# Side-chain changes in a minibinder against a MarR family regulator

The surface covered by the binder comprised two largely helical regions of the target, a DNA-binding transcriptional regulator of the MarR family. One offered mostly polar side chains and an adjoining loop, while the other was rich in arginine and lysine. The binder, 68 residues long, lay against them with two helices.

Target sequence: MEEEAPRWLSPVEERAWRGMLRMHDLLVHQAGRTLQSEFGLSATDYPVLAELSRAPGDRLRVLELAKVLGWEKSRVSHQLARMAKRGLVTREECVDDGRGAYMMVTPAGRAALEAAAPQHVEDVRRLFLDHLSPGQITLLAEITDTVIEKLDTR

Starting binder sequence: MTKEEREMLDAAREIQGYLNDIFRELMKLEDAHSGDSDALFEVDQLFMALFKAMDVVDRTIERLEALE

In silico complex, binder last:
């Protein structure tokens, strides 16, 4: 129980806070629509494929994938089950004595990512970056880096 | 742990089971609508909502189990 006087948000602080949340929701919704309609990928498929393809050997353990995505392990496991049923990812045989199997992108998953990525980048530009000046983009990257670093250290 | 905390843990575990059942039904729905992009977009939104609920329940169970 904390007994401190509130530091109420100023009007501009409230606008920045609410705008950040609303902007994220709108961007995810609209980009996800294009991913699904044009490439048959969900908004949750794409980041999984991207992270697995970025990883050395095109594979990560479930816990590692959860960490880089910022998702709970069970959420990652359920999403991977969806994607495995559609042939986008697969479980690699445990060939080492480490804990947990590796998940890796399949050739079909990589092909789907490669097919979608150019249009997805264009959507990010059209929906978001093209509305910003280079200075705004630089400042936004600095702002998000600062806040994420603090939140990730918990 | 208190009696109330034990009852909450038991309820949370039961809810977790229901959420897993819903996950399996959504998998069937996704499969049944393969090729229908409008339906699949809606199904994915349902998955995203389900995952939020699963996250909350999983964290609740983890917290209460730490009290055992």

Every statement about binding rests on computed interfaces, so structures and outcomes alike were predicted, not measured. A script chose the changes, and each mutant was built from and compared with the current lead, initially the starting design.

## F47Q

The change F47Q replaced a phenylalanine in binder helix 2 that rested against target R82. With it, the predicted affinity of the binder for the target fell sharply. The mutant could not be placed reliably on the target, suggesting that a flexible amide was a poor substitute for a flat ring beside the arginine.

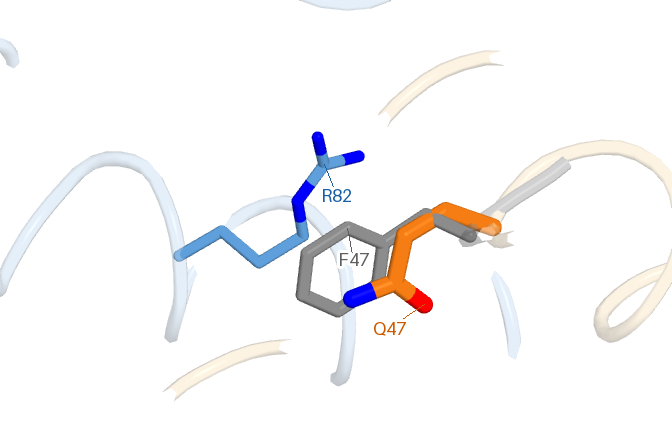
F47Q beside target R82, with the old side chain in gray, the new one in orange and the target in blue. Only one of the repeated predictions is pictured each time, with dashes for its possible hydrogen bonds; the text counts only contacts that most of the models share.

## Q45M/F47Y

In helix 2, Q45 grazed target H29 and F47 lay against target R82. Following Q45M/F47Y, the modelled complex showed impaired binding. No dependable arrangement emerged. The added hydroxyl may have been poorly accommodated, but its effect could not be separated from that of the methionine.

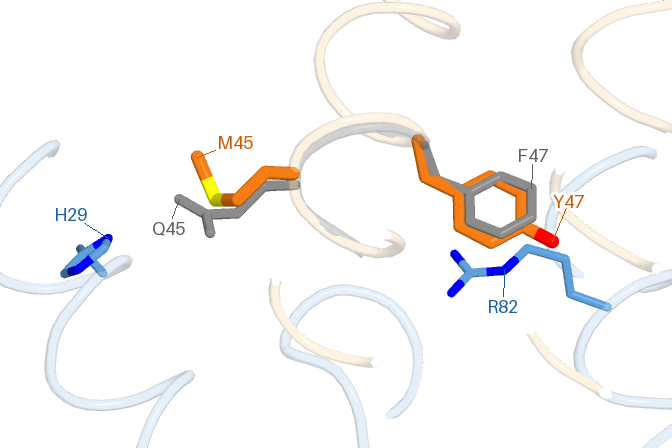
Q45M/F47Y laid onto the earlier design's pose, with target H29 and R82.

## F41Y

Binder F41, in helix 2, spread across target H29, G32, R33 and Q36. With F41Y, predicted binding held steady. The tyrosine kept these contacts and added a hydrogen bond to H29, whose benefit may have been offset by the cost of removing water from the hydroxyl. Phenylalanine was retained.

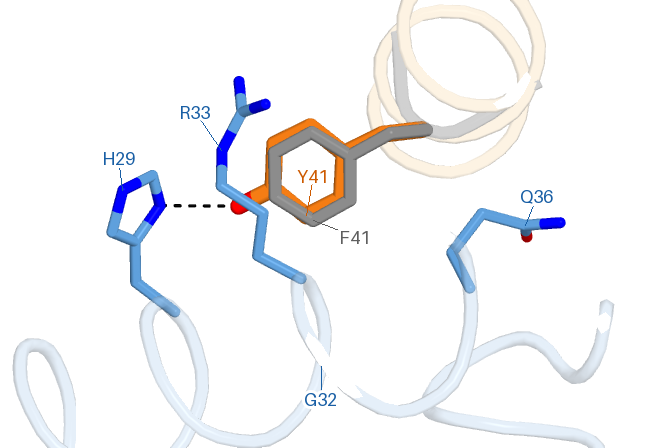
F41Y with target H29, G32, R33 and Q36.

## M27R

M27, in binder helix 1, leaned against target R82 and K85. Computed engagement of the target by the M27R mutant waned. Its position became uncertain, plausibly because a positive charge was repelled where neutral methionine could lie along the basic side chains.

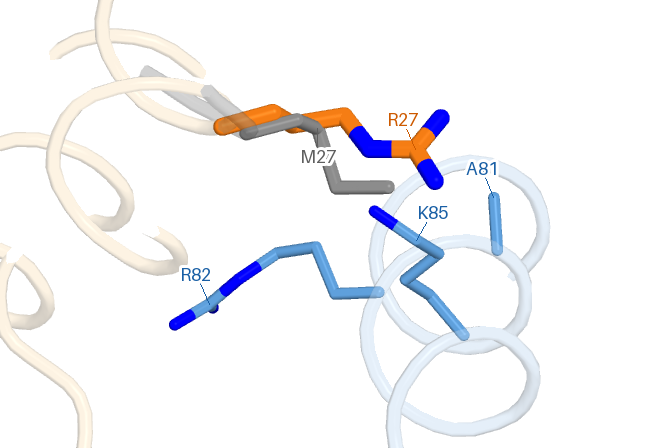
M27R with target A81, R82 and K85.

## E30Q

E30, in binder helix 1, formed a salt bridge with target R82. According to the structural model, E30Q greatly decreased binding to the target. No well-defined complex was obtained. Since glutamine nearly matches glutamate in size, the lost charge was the likely cause. The starting design remained the current lead.

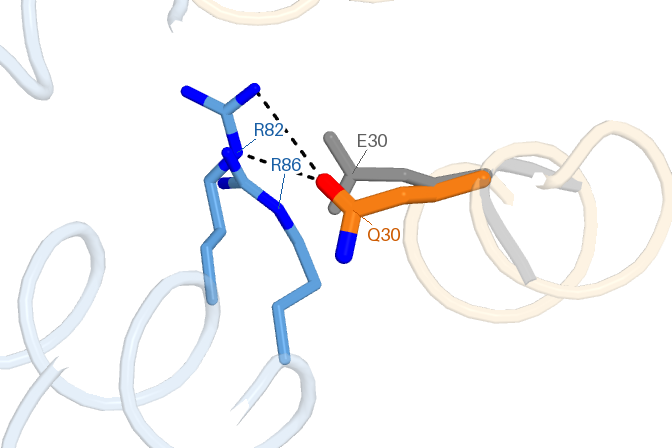
E30Q with target R82 and R86.

## Q16W

Q16, in binder helix 1, made no consistent contact with the target. With Q16W, the predicted affinity rose, and this mutant became the current lead. The tryptophan reached target S74 and H78, probably extending the buried surface. That gain apparently outweighed the new proximity of binder D58 and E62 to the similarly charged target E72.

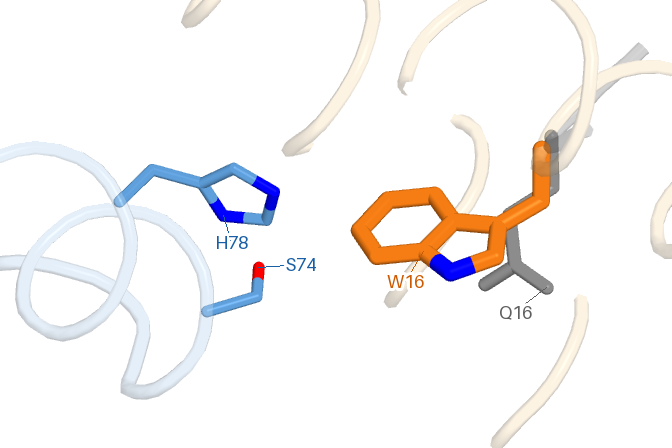
Q16W with target S74 and H78.

## D44E/M54L

In helix 2, D44 hydrogen-bonded to target S42 and T44 and formed a salt bridge with target R82, while M54 touched target H78. Following D44E/M54L, the modelled complex showed improved binding, and both changes entered the current lead.

E44 gave up the hydrogen bond to S42 but kept the other interactions and added a bond to the T44 backbone. L54 touched target S74 as well as H78. Binder W16 and D58 gained hydrogen bonds to S74, while binder M48 lost contact with T44. The longer acid or a better-seated leucine could have been responsible, as neither was tested alone.

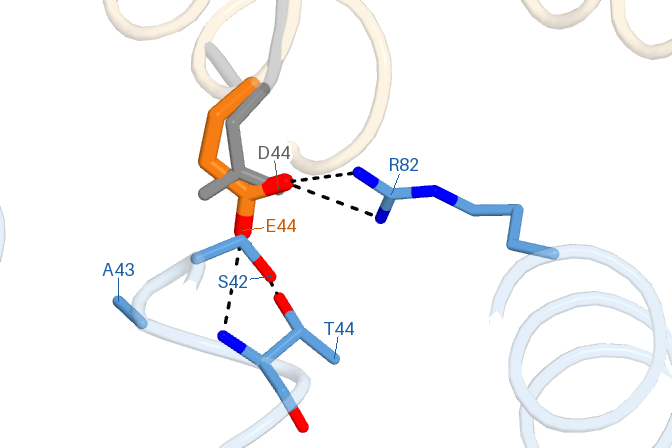
D44E with target S42, A43, T44 and R82.

## F51Y/R59Y

Further along helix 2, F51 sat against target R75, H78 and Q79, and R59 formed a salt bridge with target E72. Predicted engagement of the target by the F51Y/R59Y mutant persisted essentially unchanged, and the pair was not adopted. Y51 gained hydrogen bonds to target Q79 and R82, whereas Y59 found no lasting partner, so a gain and a loss may have cancelled.

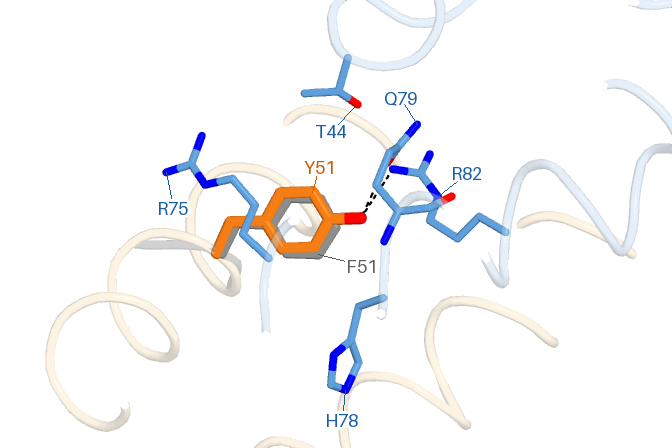
F51Y with target T44, R75, H78, Q79 and R82.

## D38P

D38, near the start of binder helix 2, only brushed target R33 in the current lead. According to the structural model, D38P strongly decreased binding. The proline made no stable target contact. So small a loss of contact did not explain the result, although proline may have distorted the backbone, or the acid may have attracted R33 from a distance.

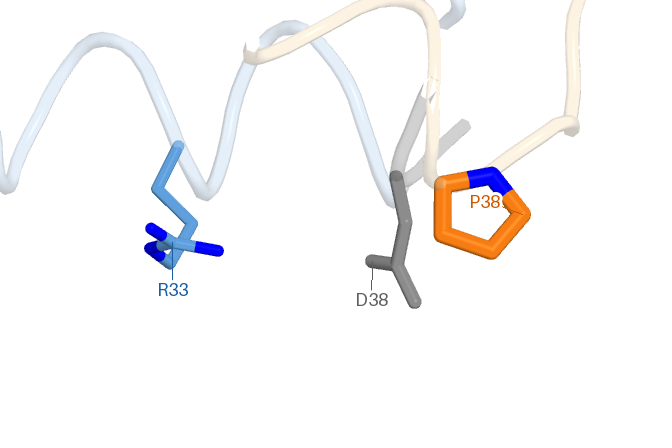
D38P with target R33.

## F23L/S37Y

F23 in helix 1 contacted target H78, A81 and R82, while binder S37 in helix 2 met target Q36 and S37. With F23L/S37Y, the predicted affinity fell steeply. The binder had no reliable placement, and the loss of a ring at position 23, added bulk at position 37, or both could have been the cause.

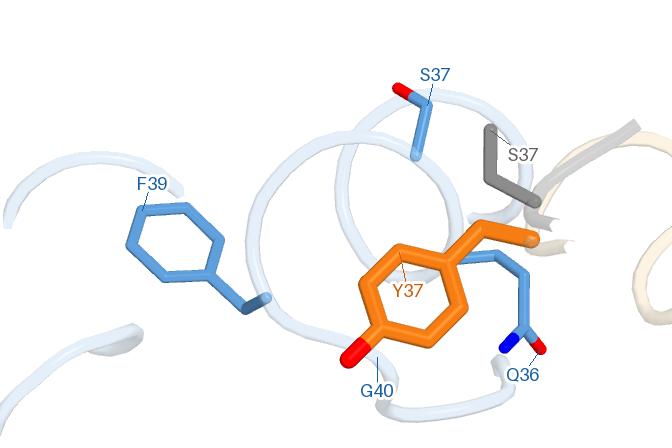
Binder S37Y with target Q36, S37, F39 and G40.

## F51Y

The single change F51Y added a hydroxyl to the helix 2 ring that touched target R75, H78 and Q79. Following it, the modelled complex showed improved binding, and the mutant became the current lead.

Y51 lay against target T44, R75 and Q79 and hydrogen-bonded to target R82 and to both the side chain and backbone of Q79, while binder F23 lost contact with target A81. The hydroxyl probably satisfied polar groups that phenylalanine could not. In retrospect, R59Y had apparently masked this benefit.

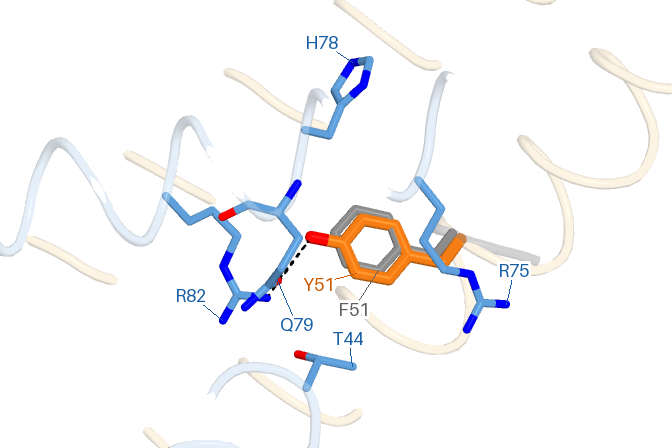
F51Y with target T44, R75, H78, Q79 and R82.

## F23L

Binder F23 now rested against target H78 and R82. With F23L alone, predicted binding weakened greatly. Leucine reached H78 but not R82. Binder W16 and L54 also lost H78, and M27 lost target K85. New contacts from binder Y51 and D55 did not compensate, suggesting that the phenyl ring helped to seat its neighbours.

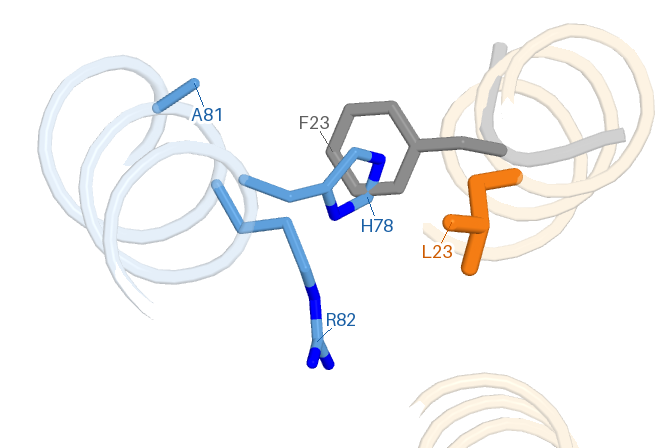
F23L with target H78, A81 and R82.

## E30W/Y51S

Binder E30 paired with target R82, and Y51 hydrogen-bonded to target Q79 and R82. Computed engagement of the target by the E30W/Y51S mutant waned markedly. No trustworthy geometry was found. Tryptophan removed the charge, and serine was probably too short to reach the tyrosine's partners, but their shares of the loss were unresolved.

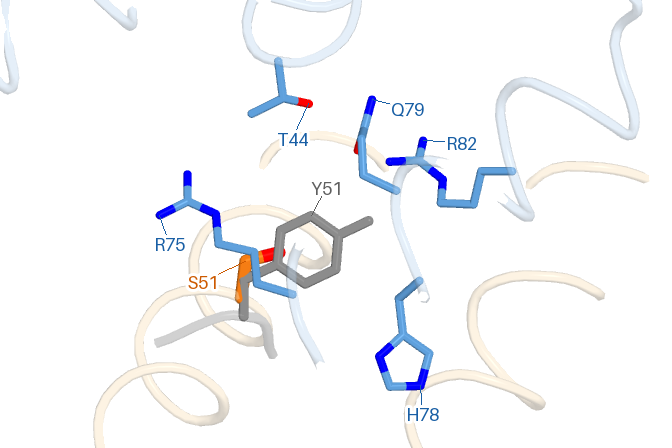
Y51S with target T44, R75, H78, Q79 and R82.

## L40K/F41I

In helix 2, L40 touched target Q36, and F41 covered target H29, G32, R33 and Q36. According to the structural model, L40K/F41I severely decreased binding. K40 still met Q36, but I41 merely skimmed R33 and Q36, and the hydrogen bonds from binder W16 to target S74 and from binder E44 to the target T44 backbone disappeared. Lost aromatic coverage was a plausible cause, though the lysine may have contributed.

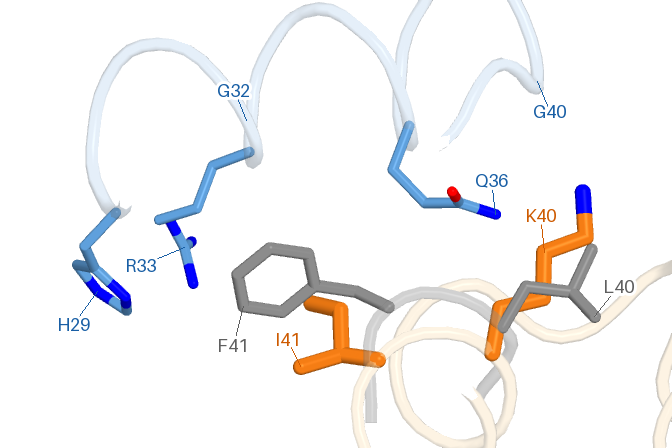
L40K/F41I with target H29, G32, R33 and Q36.

## F23M

F23M put a flexible hydrophobic chain in place of the helix 1 ring beside target H78 and R82. With this change, the predicted affinity fell sharply. Like leucine, methionine kept only H78, and binder W16, M27 and L54 lost the same contacts as before. Hydrophobicity alone therefore seemed insufficient without the ring's shape.

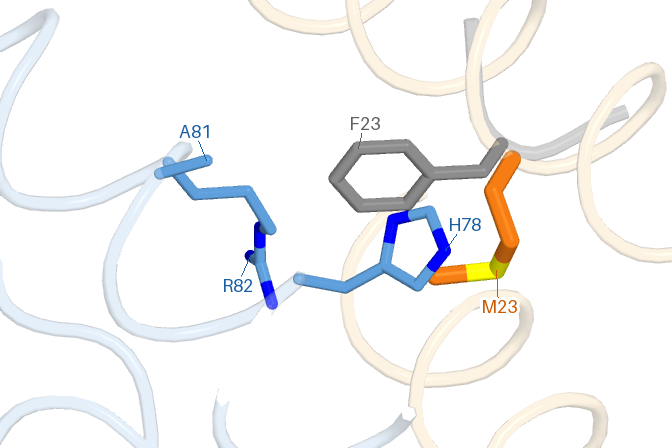
F23M with target H78, A81 and R82.

## E62D

E62, late in binder helix 2, lay near the negative charge of target E72. Following E62D, the modelled complex showed essentially unchanged binding, and glutamate was retained. The shorter acid formed a salt bridge with target K73 but stayed close to E72, so the electrostatic balance probably shifted little.

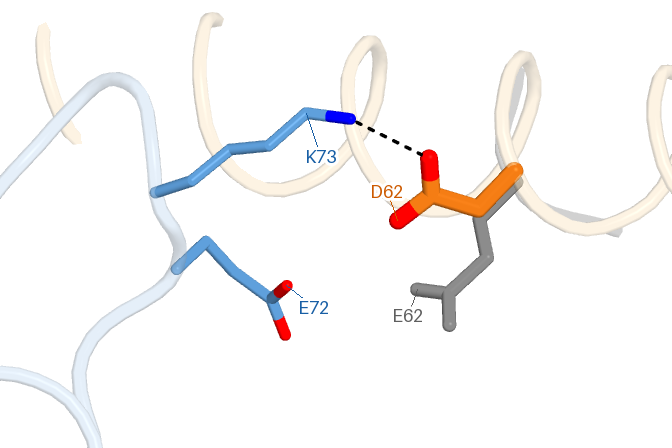
E62D with target E72 and K73.

## S37L

Binder S37, early in helix 2, touched target Q36. With S37L, predicted binding weakened. The leucine met target S37 instead, and binder E44 lost its hydrogen bond to the target T44 backbone. A larger side chain may have nudged this end of the helix out of position.

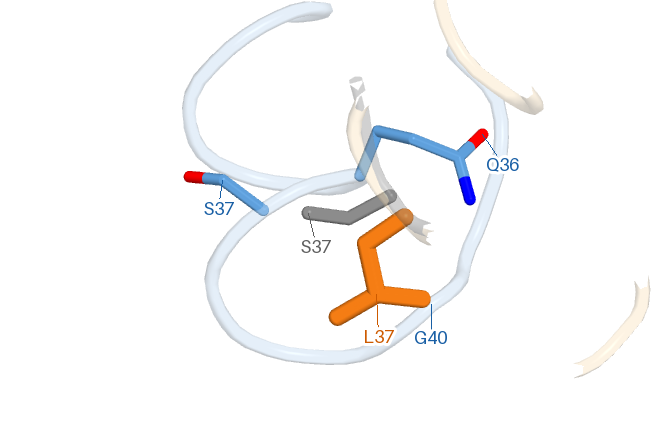
Binder S37L with target Q36, S37 and G40.

## L40M/Y51R

Binder L40 contacted target Q36, while Y51 nestled among target T44, R75 and Q79 and bonded to Q79 and R82. Predicted engagement of the target by the L40M/Y51R mutant waned drastically. The binding mode could not be established. An arginine may have been repelled by target R75 and R82, although an effect of L40M could not be excluded.

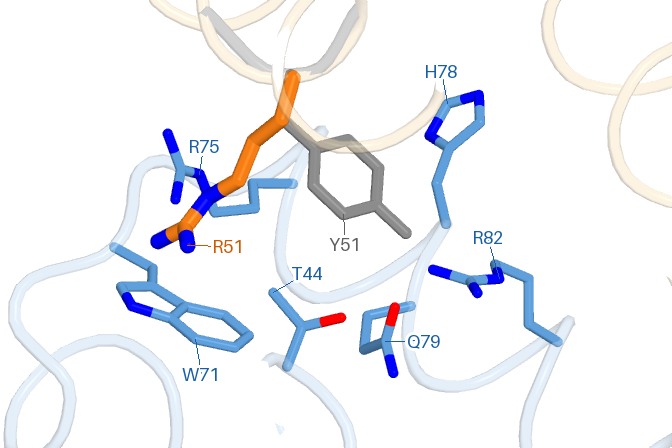
Y51R laid onto the earlier design's pose, with target T44, W71, R75, H78, Q79 and R82.

## Q16W/D44E/F51Y/M54L and the preferences of the target

The best design overall carried Q16W/D44E/F51Y/M54L. Its interface was modelled with confidence, and its predicted binding was far better than that of the starting design.

Final binder sequence: MTKEEREMLDAAREIWGYLNDIFRELMKLEDAHSGDSDALFEVEQLFMALYKALDVVDRTIERLEALE

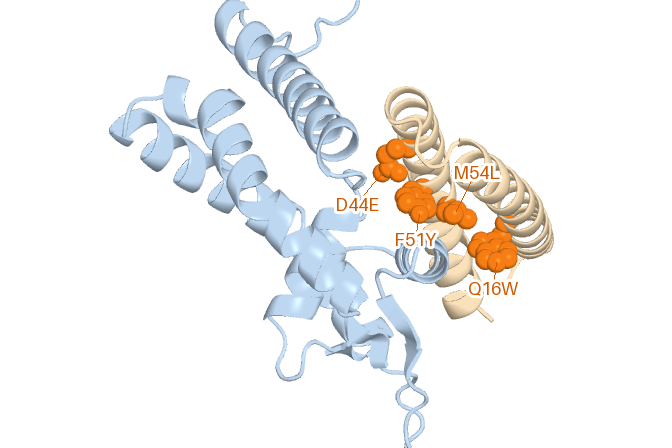
The final complex, with the target in pale blue, the binder in pale orange and the side chains that differ from the start as orange spheres.

The predictions favored a binder that surrounded target R82 with acids and aromatic rings: glutamate at position 30, phenylalanine at 23 and 47, and tyrosine at 51, which also bonded to target Q79. Glutamate at 44 and leucine at 54 were favored as a pair. Tryptophan at 16 extended the interface over target S74 and H78, and arginine at 59 appeared worth keeping opposite target E72. On the other region, either phenylalanine or tyrosine at 41 covered the target helix from H29 to Q36.

The predictions disfavored neutralizing binder E30, replacing the ring at 23 with an aliphatic chain or that at 47 with an amide, and introducing arginine at 27, bulk at 37 or proline at 38. Paired changes also argued, less directly, against removing the rings at 41 and 51.